# Mutating an antibody Fv against ribosomal protein uL23

The target is large ribosomal subunit protein uL23 from Neisseria meningitidis serogroup A / serotype 4A.

Target sequence: MGMNQQRLTQVILAPIVSEKSNVLAEKRNQMTFKVLANATKPEIKAAVELLFGVQVASVTTVTTKGKTKRFGRTLGRRSDVKKAYVSLAAGQELDLEAAAAAADKE

Starting Fv, numbered sequentially along each chain: VH: EVQLVESGGGLVQPGGSLRLSCAASGYNFKLLPMHWVRQAPGKGLEWVARVRPARGTASYNQKFKGRFTLSVDNSKNTAYLQMNSLRAEDTAVYYCARDNLSWWGQGTLVTVSS VL: DIQMTQSPSSLSASVGDRVTITCRSSQSIIDSNGYNALHWYQQKPGKAPKLLIYTASNLESGVPSRFSGSGSGTDFTLTISSLQPEDFATYFCSQNLNRRWTFGQGTKVEIK

Co-folded model of the target and the binder:
Amino acid sequence: MGMNQQRLTQVILAPIVSEKSNVLAEKRNQMTFKVLANATKPEIKAAVELLFGVQVASVTTVTTKGKTKRFGRTLGRRSDVKKAYVSLAAGQELDLEAAAAAADKE
Amino acid sequence: EVQLVESGGGLVQPGGSLRLSCAASGYNFKLLPMHWVRQAPGKGLEWVARVRPARGTASYNQKFKGRFTLSVDNSKNTAYLQMNSLRAEDTAVYYCARDNLSWWGQGTLVTVSS
Amino acid sequence: DIQMTQSPSSLSASVGDRVTITCRSSQSIIDSNGYNALHWYQQKPGKAPKLLIYTASNLESGVPSRFSGSGSGTDFTLTISSLQPEDFATYFCSQNLNRRWTFGQGTKVEIK
Repeated sequence: MGMNQQRLTQVILAPIVSEKSNVLAEKRNQMTFKVLANATKPEIKAAVELLFGVQVASVTTVTTKGKTKRFGRTLGRRSDVKKAYVSLAAGQELDLEAAAAAADKE
Repeated sequence: EVQLVESGGGLVQPGGSLRLSCAASGYNFKLLPMHWVRQAPGKGLEWVARVRPARGTASYNQKFKGRFTLSVDNSKNTAYLQMNSLRAEDTAVYYCARDNLSWWGQGTLVTVSS
Repeated sequence: DIQMTQSPSSLSASVGDRVTITCRSSQSIIDSNGYNALHWYQQKPGKAPKLLIYTASNLESGVPSRFSGSGSGTDFTLTISSLQPEDFATYFCSQNLNRRWTFGQGTKVEIK
């Protein structure tokens, strides 16, 4: 896989921290991220592995359409939001609080 | 680059104690579990313990029945294995390994002999 | 504890041969997410183990594509499609269901 390492550092926009995502992490060993709308599953896998040093078993993505937004005379549309649900390798642990703290500094 | 460096191995008499260290660098130490795994000469691999550095919580292979204690010092990115009441059968190379045993140090030899 | 049994204990093969190593667990090692908690390692003399395959069939980064893993439940296979001189080593399977590791006894691969 000849992926650009600069691209990989841009694919993961933010971890999504919520009651639902915390339950997924605890019960299913699954992390939730906001990702670039044009990110592919192989790119998301490689990016998570690079960023956190973990092994990824699978990736599932969901895209939510952006809504139209007006600011003054300008009419714009929010970007589509793409979420990635990243299942880690069997038995793997990732400390969510430490991961969130690392993401904030970047 | 990720590096795990074990130290503290050596010769010890039966009944003695030894503390092993695993110094980690090249990644965020708190993100991932750290393990100790041992290998007696010419034998297979045996999992000893793991610790979650951010929590300081450890779990152990029950075979060692409280003789070994795994701890961390997050300010030094270091895990420690305190081994007490050592026996000849504890003679082994002790490895630290990160995560899901995906990255290993080079090991430190512990010899328990009179 | 879940016992892991490898077969064969050792083998000799020529460069270019297809090599198959099997690993059987004493009980199913499918986790609550449906993933096989089975991993394969290579160990060369005097060196630490190196991860080859995780979660039964996922190739670790930097591992040559001639290595592959298959199987589910209790029966697992590591395959080297075309044996190379650098593949002389001992191979271990491990399971980590419930985050408690046990290892197979190892399979020594010798190249003629």

Every structure and effect we discuss comes from comparing computed models, and none is measured.

## Heavy-chain S102G

We begin in CDR-H3, where heavy-chain S102 only grazes target Q55. Once S102G is made, the predicted interaction is about the same as in the running best, our starting design. Glycine makes no steady contact, so the serine probably contributes little. We keep S102.

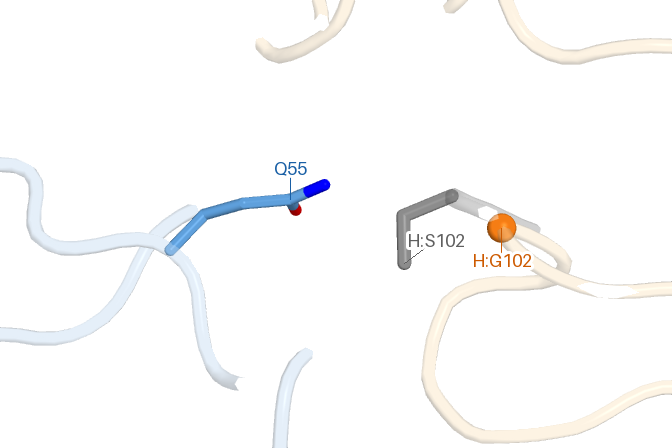
Heavy-chain S102G beside target Q55, with the old side chain gray, the new one orange and target residues blue. Here and below, any dashes link polar atoms that lie close in one sampled model; the text follows the consensus of the predictions, so the two can differ.

## Light-chain N33D

Light-chain N33, in CDR-L1, rests against target R28 and hydrogen-bonds to its backbone. The N33D mutant is predicted to engage the target far less strongly than the running best. The model cannot place it reliably. Aspartate looks attractive beside an arginine, but it lacks the amide's hydrogen-bond donor, which may matter more here. N33 stays.

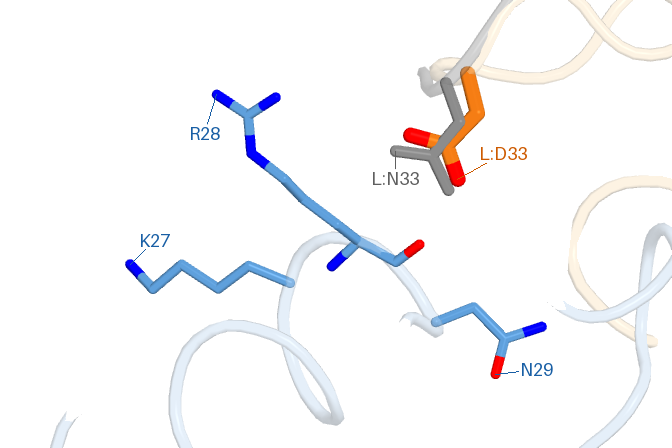
Light-chain N33D with target K27, R28 and N29.

## Light-chain T55F

In CDR-L2, light-chain T55 hydrogen-bonds to the backbone of target A90. If T55F is tested, it should come out far behind the running best. No dependable pose emerges. Phenylalanine has no hydroxyl and is probably too bulky so close to the target's backbone, and we keep threonine.

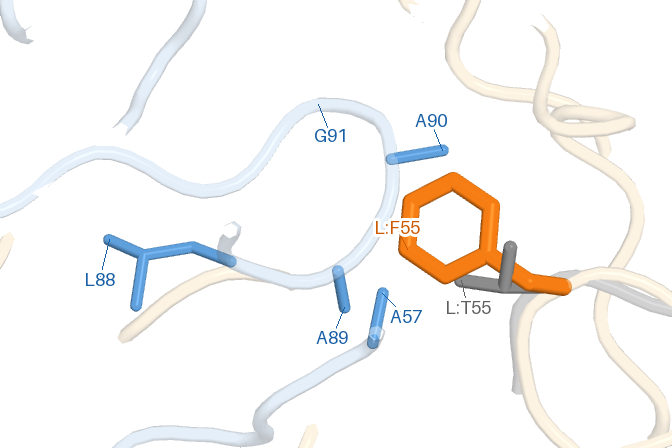
Light-chain T55F, laid onto the earlier design's pose, with target A57 and L88 through G91.

## Heavy-chain L32Y and R50E

Heavy-chain L32, in CDR-H1, lies against target G53 and L94, while heavy-chain R50, in CDR-H2, forms a salt bridge with target E93. Once L32Y and R50E are made, the predicted interaction is severely undermined. The pose is uncertain. Glutamate could repel E93 and tyrosine could crowd its site, but we cannot separate the effects. Both mutations are dropped.

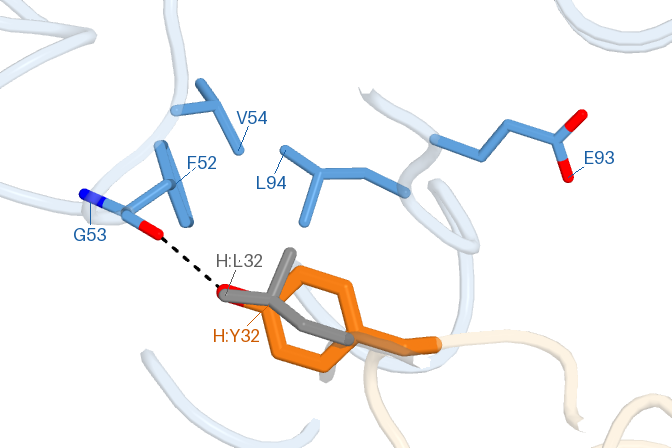
Heavy-chain L32Y with target F52, G53, V54, E93 and L94.

## Light-chain N96M

Light-chain N96, in CDR-L3, also hydrogen-bonds to the backbone of target A90. The N96M mutant is expected to bind about as strongly as the running best.

Methionine trades that bond for packing against target A90 and G91. Other contacts shift too: heavy-chain R52 gains a salt bridge with target E26, for example, while light-chain Y54 loses its hydrogen bond to target K45. Gains and losses seem to cancel, and N96 stays.

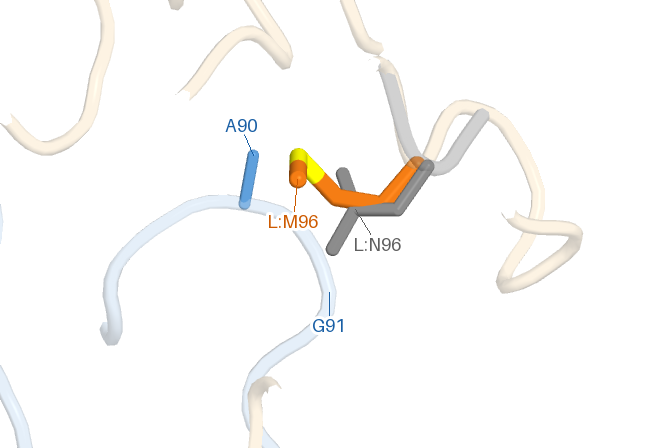
Light-chain N96M with target A90 and G91.

## Light-chain N36Y

Back in CDR-L1, light-chain N36 just brushes target A90. If N36Y is tested, it should finish roughly level with the running best. Tyrosine is equally peripheral, and a new hydrogen bond from light-chain S32 to the backbone of target K27 brings no evident benefit. We keep N36.

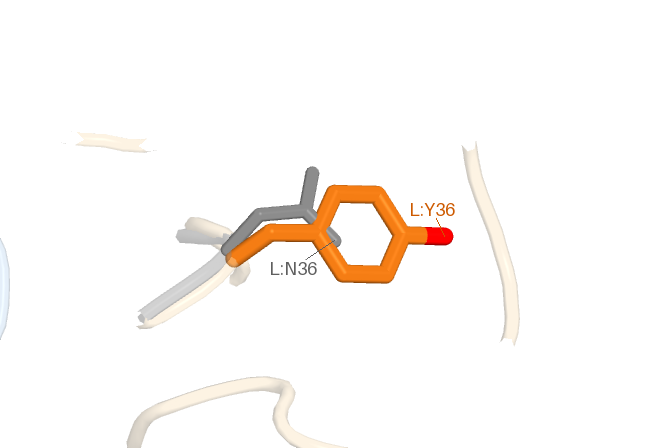
Light-chain N36Y, with no target residue close enough to be drawn.

## Heavy-chain L31E and L32I

Heavy-chain L31 sits against target L94, A98 and A99, and its backbone hydrogen-bonds to that of target D95. Its neighbor L32 touches target G53 and L94. Once L31E and L32I are made, predicted binding is greatly weakened.

The model finds no convincing arrangement. A charge on this hydrophobic patch is a plausible cause, though isoleucine's different branching may also contribute. Both leucines stay.

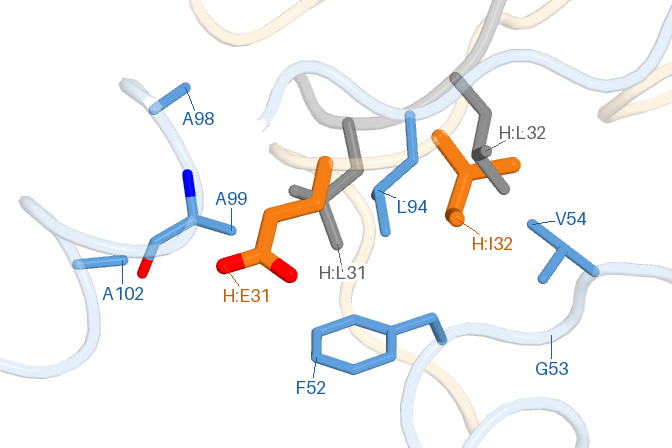
Heavy-chain L31E and L32I with target F52, G53, V54, L94, A98, A99 and A102.

## Light-chain A37G

Light-chain A37, in CDR-L1, has only a glancing contact with target A90. The A37G mutant is predicted to bind far less strongly than the running best. Its pose is unresolved, and so small a contact does not explain the drop. Perhaps glycine loosens the loop. We retain alanine.

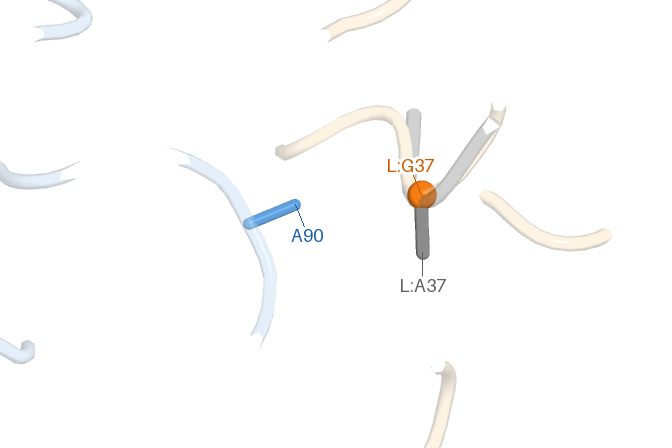
Light-chain A37G, laid onto the earlier design's pose, with target A90.

## Light-chain R99L

Light-chain R99, in CDR-L3, lies against target G91 and E93, hydrogen-bonds to the backbone of G91 and Q92, and forms a salt bridge with E93. If R99L is tested, it should fall behind the running best. We get no trustworthy pose. Leucine supplies neither the charge nor the side-chain hydrogen bonds, which likely explains the loss. R99 stays.

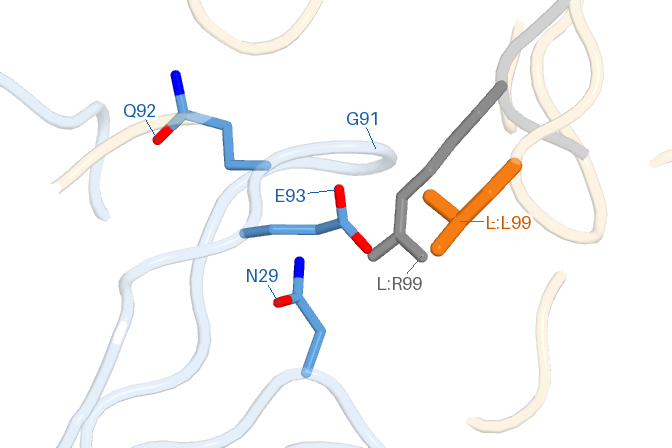
Light-chain R99L with target N29, G91, Q92 and E93.

## Heavy-chain P33A

Heavy-chain P33, in CDR-H1, leans on target E93. Once P33A is made, the predicted interaction is essentially preserved. Alanine hardly reaches E93, suggesting that the proline's packing is dispensable. With nothing gained, we keep P33.

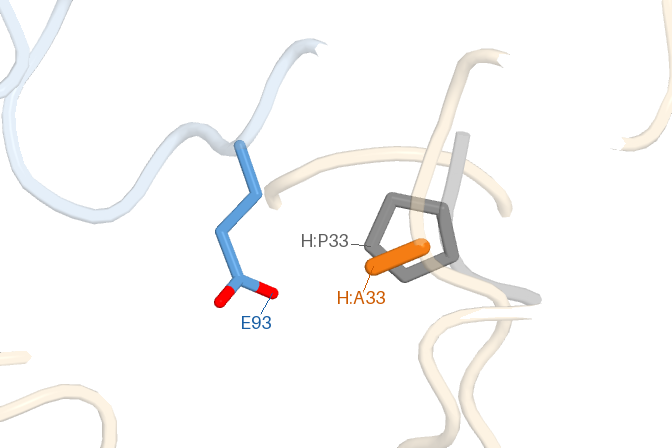
Heavy-chain P33A with target E93.

## Heavy-chain R55L

Heavy-chain R55, in CDR-H2, forms a salt bridge with target D95. The R55L mutant is expected to engage the target much less strongly than the running best. It cannot be placed with confidence. This acidic stretch probably needs a positive partner, so we keep arginine.

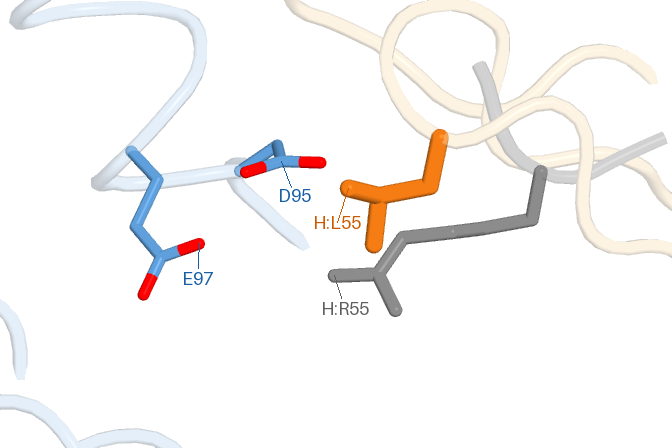
Heavy-chain R55L with target D95 and E97.

## Heavy-chain L31F and N100L

We return to heavy-chain L31, on target L94, A98 and A99. Alongside it we change heavy-chain N100, in CDR-H3, which touches target Q92 and hydrogen-bonds to the backbone of A90. If L31F and N100L are tested, they should come out ahead of the running best.

Phenylalanine keeps the old contacts, including the backbone bond with target D95, and extends to target F52 and A102. The new leucine gives up its hydrogen bond and settles against target Q55 and A89. Light-chain L51 now meets Q55 too, while heavy-chain R52 loses its salt bridge with target E93.

Broader nonpolar packing likely outweighs the lost polar contacts, though we cannot credit either mutation alone. This mutant becomes the running best.

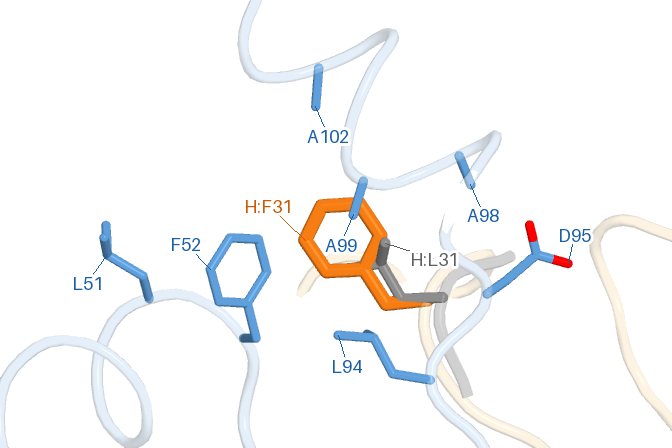
Heavy-chain L31F with target L51, F52, L94, D95, A98, A99 and A102.

## Heavy-chain P33F

On that background, we revisit heavy-chain P33, which rests on target E93. Once P33F is made, the predicted interaction is undermined.

Phenylalanine contacts target E93 and L94 and adds a backbone-to-backbone hydrogen bond with E93. But heavy-chain F31 loses target L94, and heavy-chain A54 and R55 lose target D95. Heavy-chain R52 and R55 pair with target E97 instead. Since alanine was tolerated earlier, the likely problem is bulk displacing useful neighbors. P33 stays.

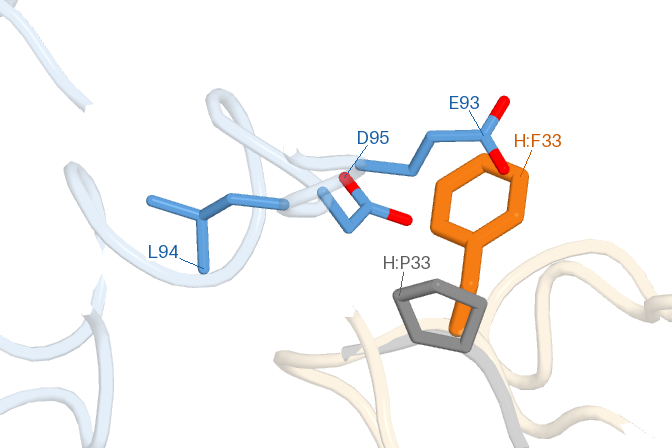
Heavy-chain P33F with target E93, L94 and D95.

## Light-chain N58I

Light-chain N58, in CDR-L2, only skims target V56 and A57. The N58I mutant is predicted to engage the target more strongly than the running best. Isoleucine packs against A57, whose methyl group probably suits a nonpolar partner better than an amide. We carry N58I forward.

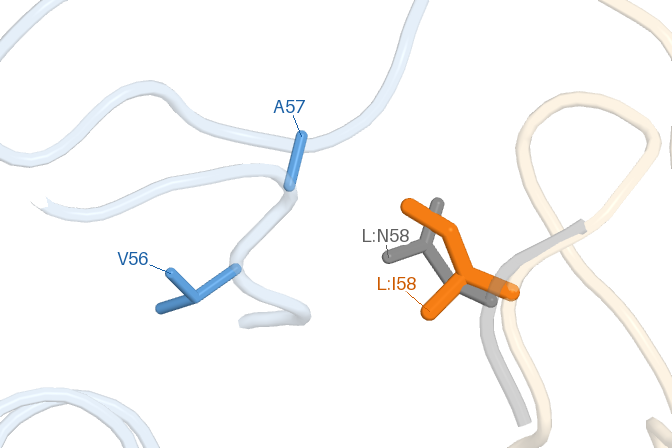
Light-chain N58I with target V56 and A57.

## Light-chain I30T

Light-chain I30, in CDR-L1, has no lasting contact with the target. If I30T is tested, it should rank ahead of the running best.

Threonine makes no steady contact either. Light-chain N33 loses its hydrogen bond to the backbone of target R28, while heavy-chain D99 loses its bond to target Q92 and approaches the like-charged E93. These contacts do not explain the gain, which may be an indirect effect on the loop. I30T joins the running best.

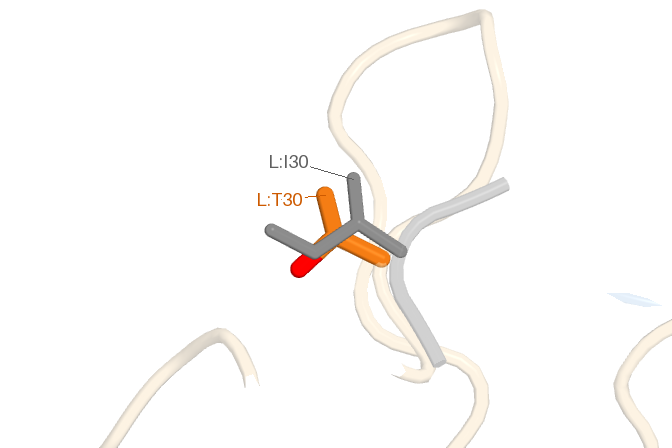
Light-chain I30T, with no target residue near enough to be drawn.

## Light-chain Y35F

Light-chain Y35, in CDR-L1, covers target A57 and S87 and hydrogen-bonds to S58. Once Y35F is made, predicted binding is about unchanged. Phenylalanine loses the hydrogen bond but keeps the packing, so the ring seems to matter more than the hydroxyl. We keep Y35.

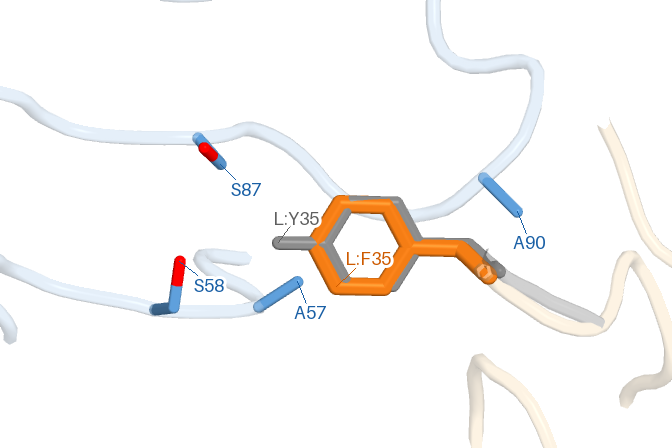
Light-chain Y35F with target A57, S58, S87 and A90.

## Heavy-chain R50K and L100E

Heavy-chain R50 pairs with target E93, and heavy-chain L100 now lies against target Q55, A89 and Q92. The mutant carrying R50K and L100E is expected to bind far less strongly than the running best.

No reliable pose is found. Glutamate may bury a charge where leucine packed, and lysine may not reproduce arginine's geometry. Either could be responsible, and we keep neither.

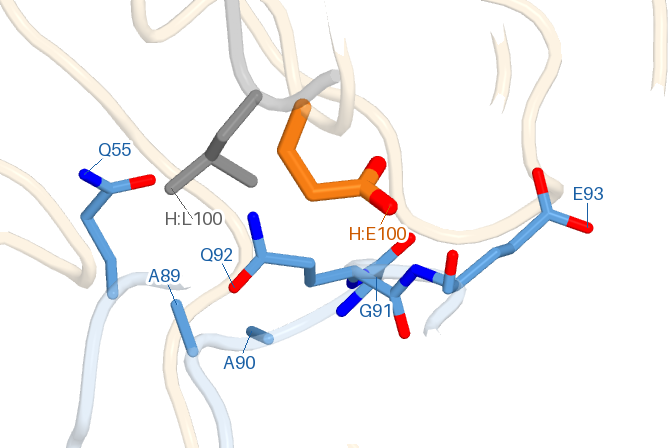
Heavy-chain L100E, laid onto the earlier design's pose, with target Q55 and A89 through E93.

## The resulting design

The overall best carries heavy-chain L31F and N100L with light-chain I30T and N58I. It is predicted to bind far better than the start, with moderate confidence in the modelled interface.

Final Fv: VH: EVQLVESGGGLVQPGGSLRLSCAASGYNFKFLPMHWVRQAPGKGLEWVARVRPARGTASYNQKFKGRFTLSVDNSKNTAYLQMNSLRAEDTAVYYCARDLLSWWGQGTLVTVSS VL: DIQMTQSPSSLSASVGDRVTITCRSSQSITDSNGYNALHWYQQKPGKAPKLLIYTASILESGVPSRFSGSGSGTDFTLTISSLQPEDFATYFCSQNLNRRWTFGQGTKVEIK

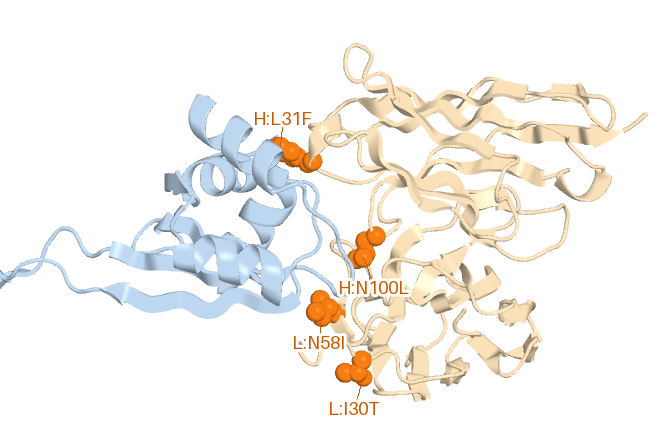
The whole final complex, with the target pale blue, the binder pale orange and side chains that differ from the start as orange spheres.

## What this target wants

The predictions favor nonpolar side chains at three sites: an aromatic ring at heavy-chain 31 over target F52, L94, A98, A99 and A102; leucine at heavy-chain 100 against target Q55 and A89; and isoleucine at light-chain 58 on target A57. The first two are supported only as a pair. Tyrosine or phenylalanine serves at light-chain 35.

They also favor arginines facing the target's acids, with heavy-chain R55 at D95 and light-chain R99 at E93. Heavy-chain R50 meets E93 as well, but is never changed alone. Light-chain T55 suits the backbone of target A90, and threonine is preferred to isoleucine at light-chain 30 for unclear reasons. Light-chain Y54, though never mutated, contacts target K45, E49, Q55, V56 and A89.

The models argue against leucine in place of heavy-chain R55 or light-chain R99, bulky rings at heavy-chain 33 or light-chain 55, glycine at light-chain 37 and aspartate at light-chain 33. On the evidence of paired mutations only, they also discourage glutamate at heavy-chain 31, 50 and 100.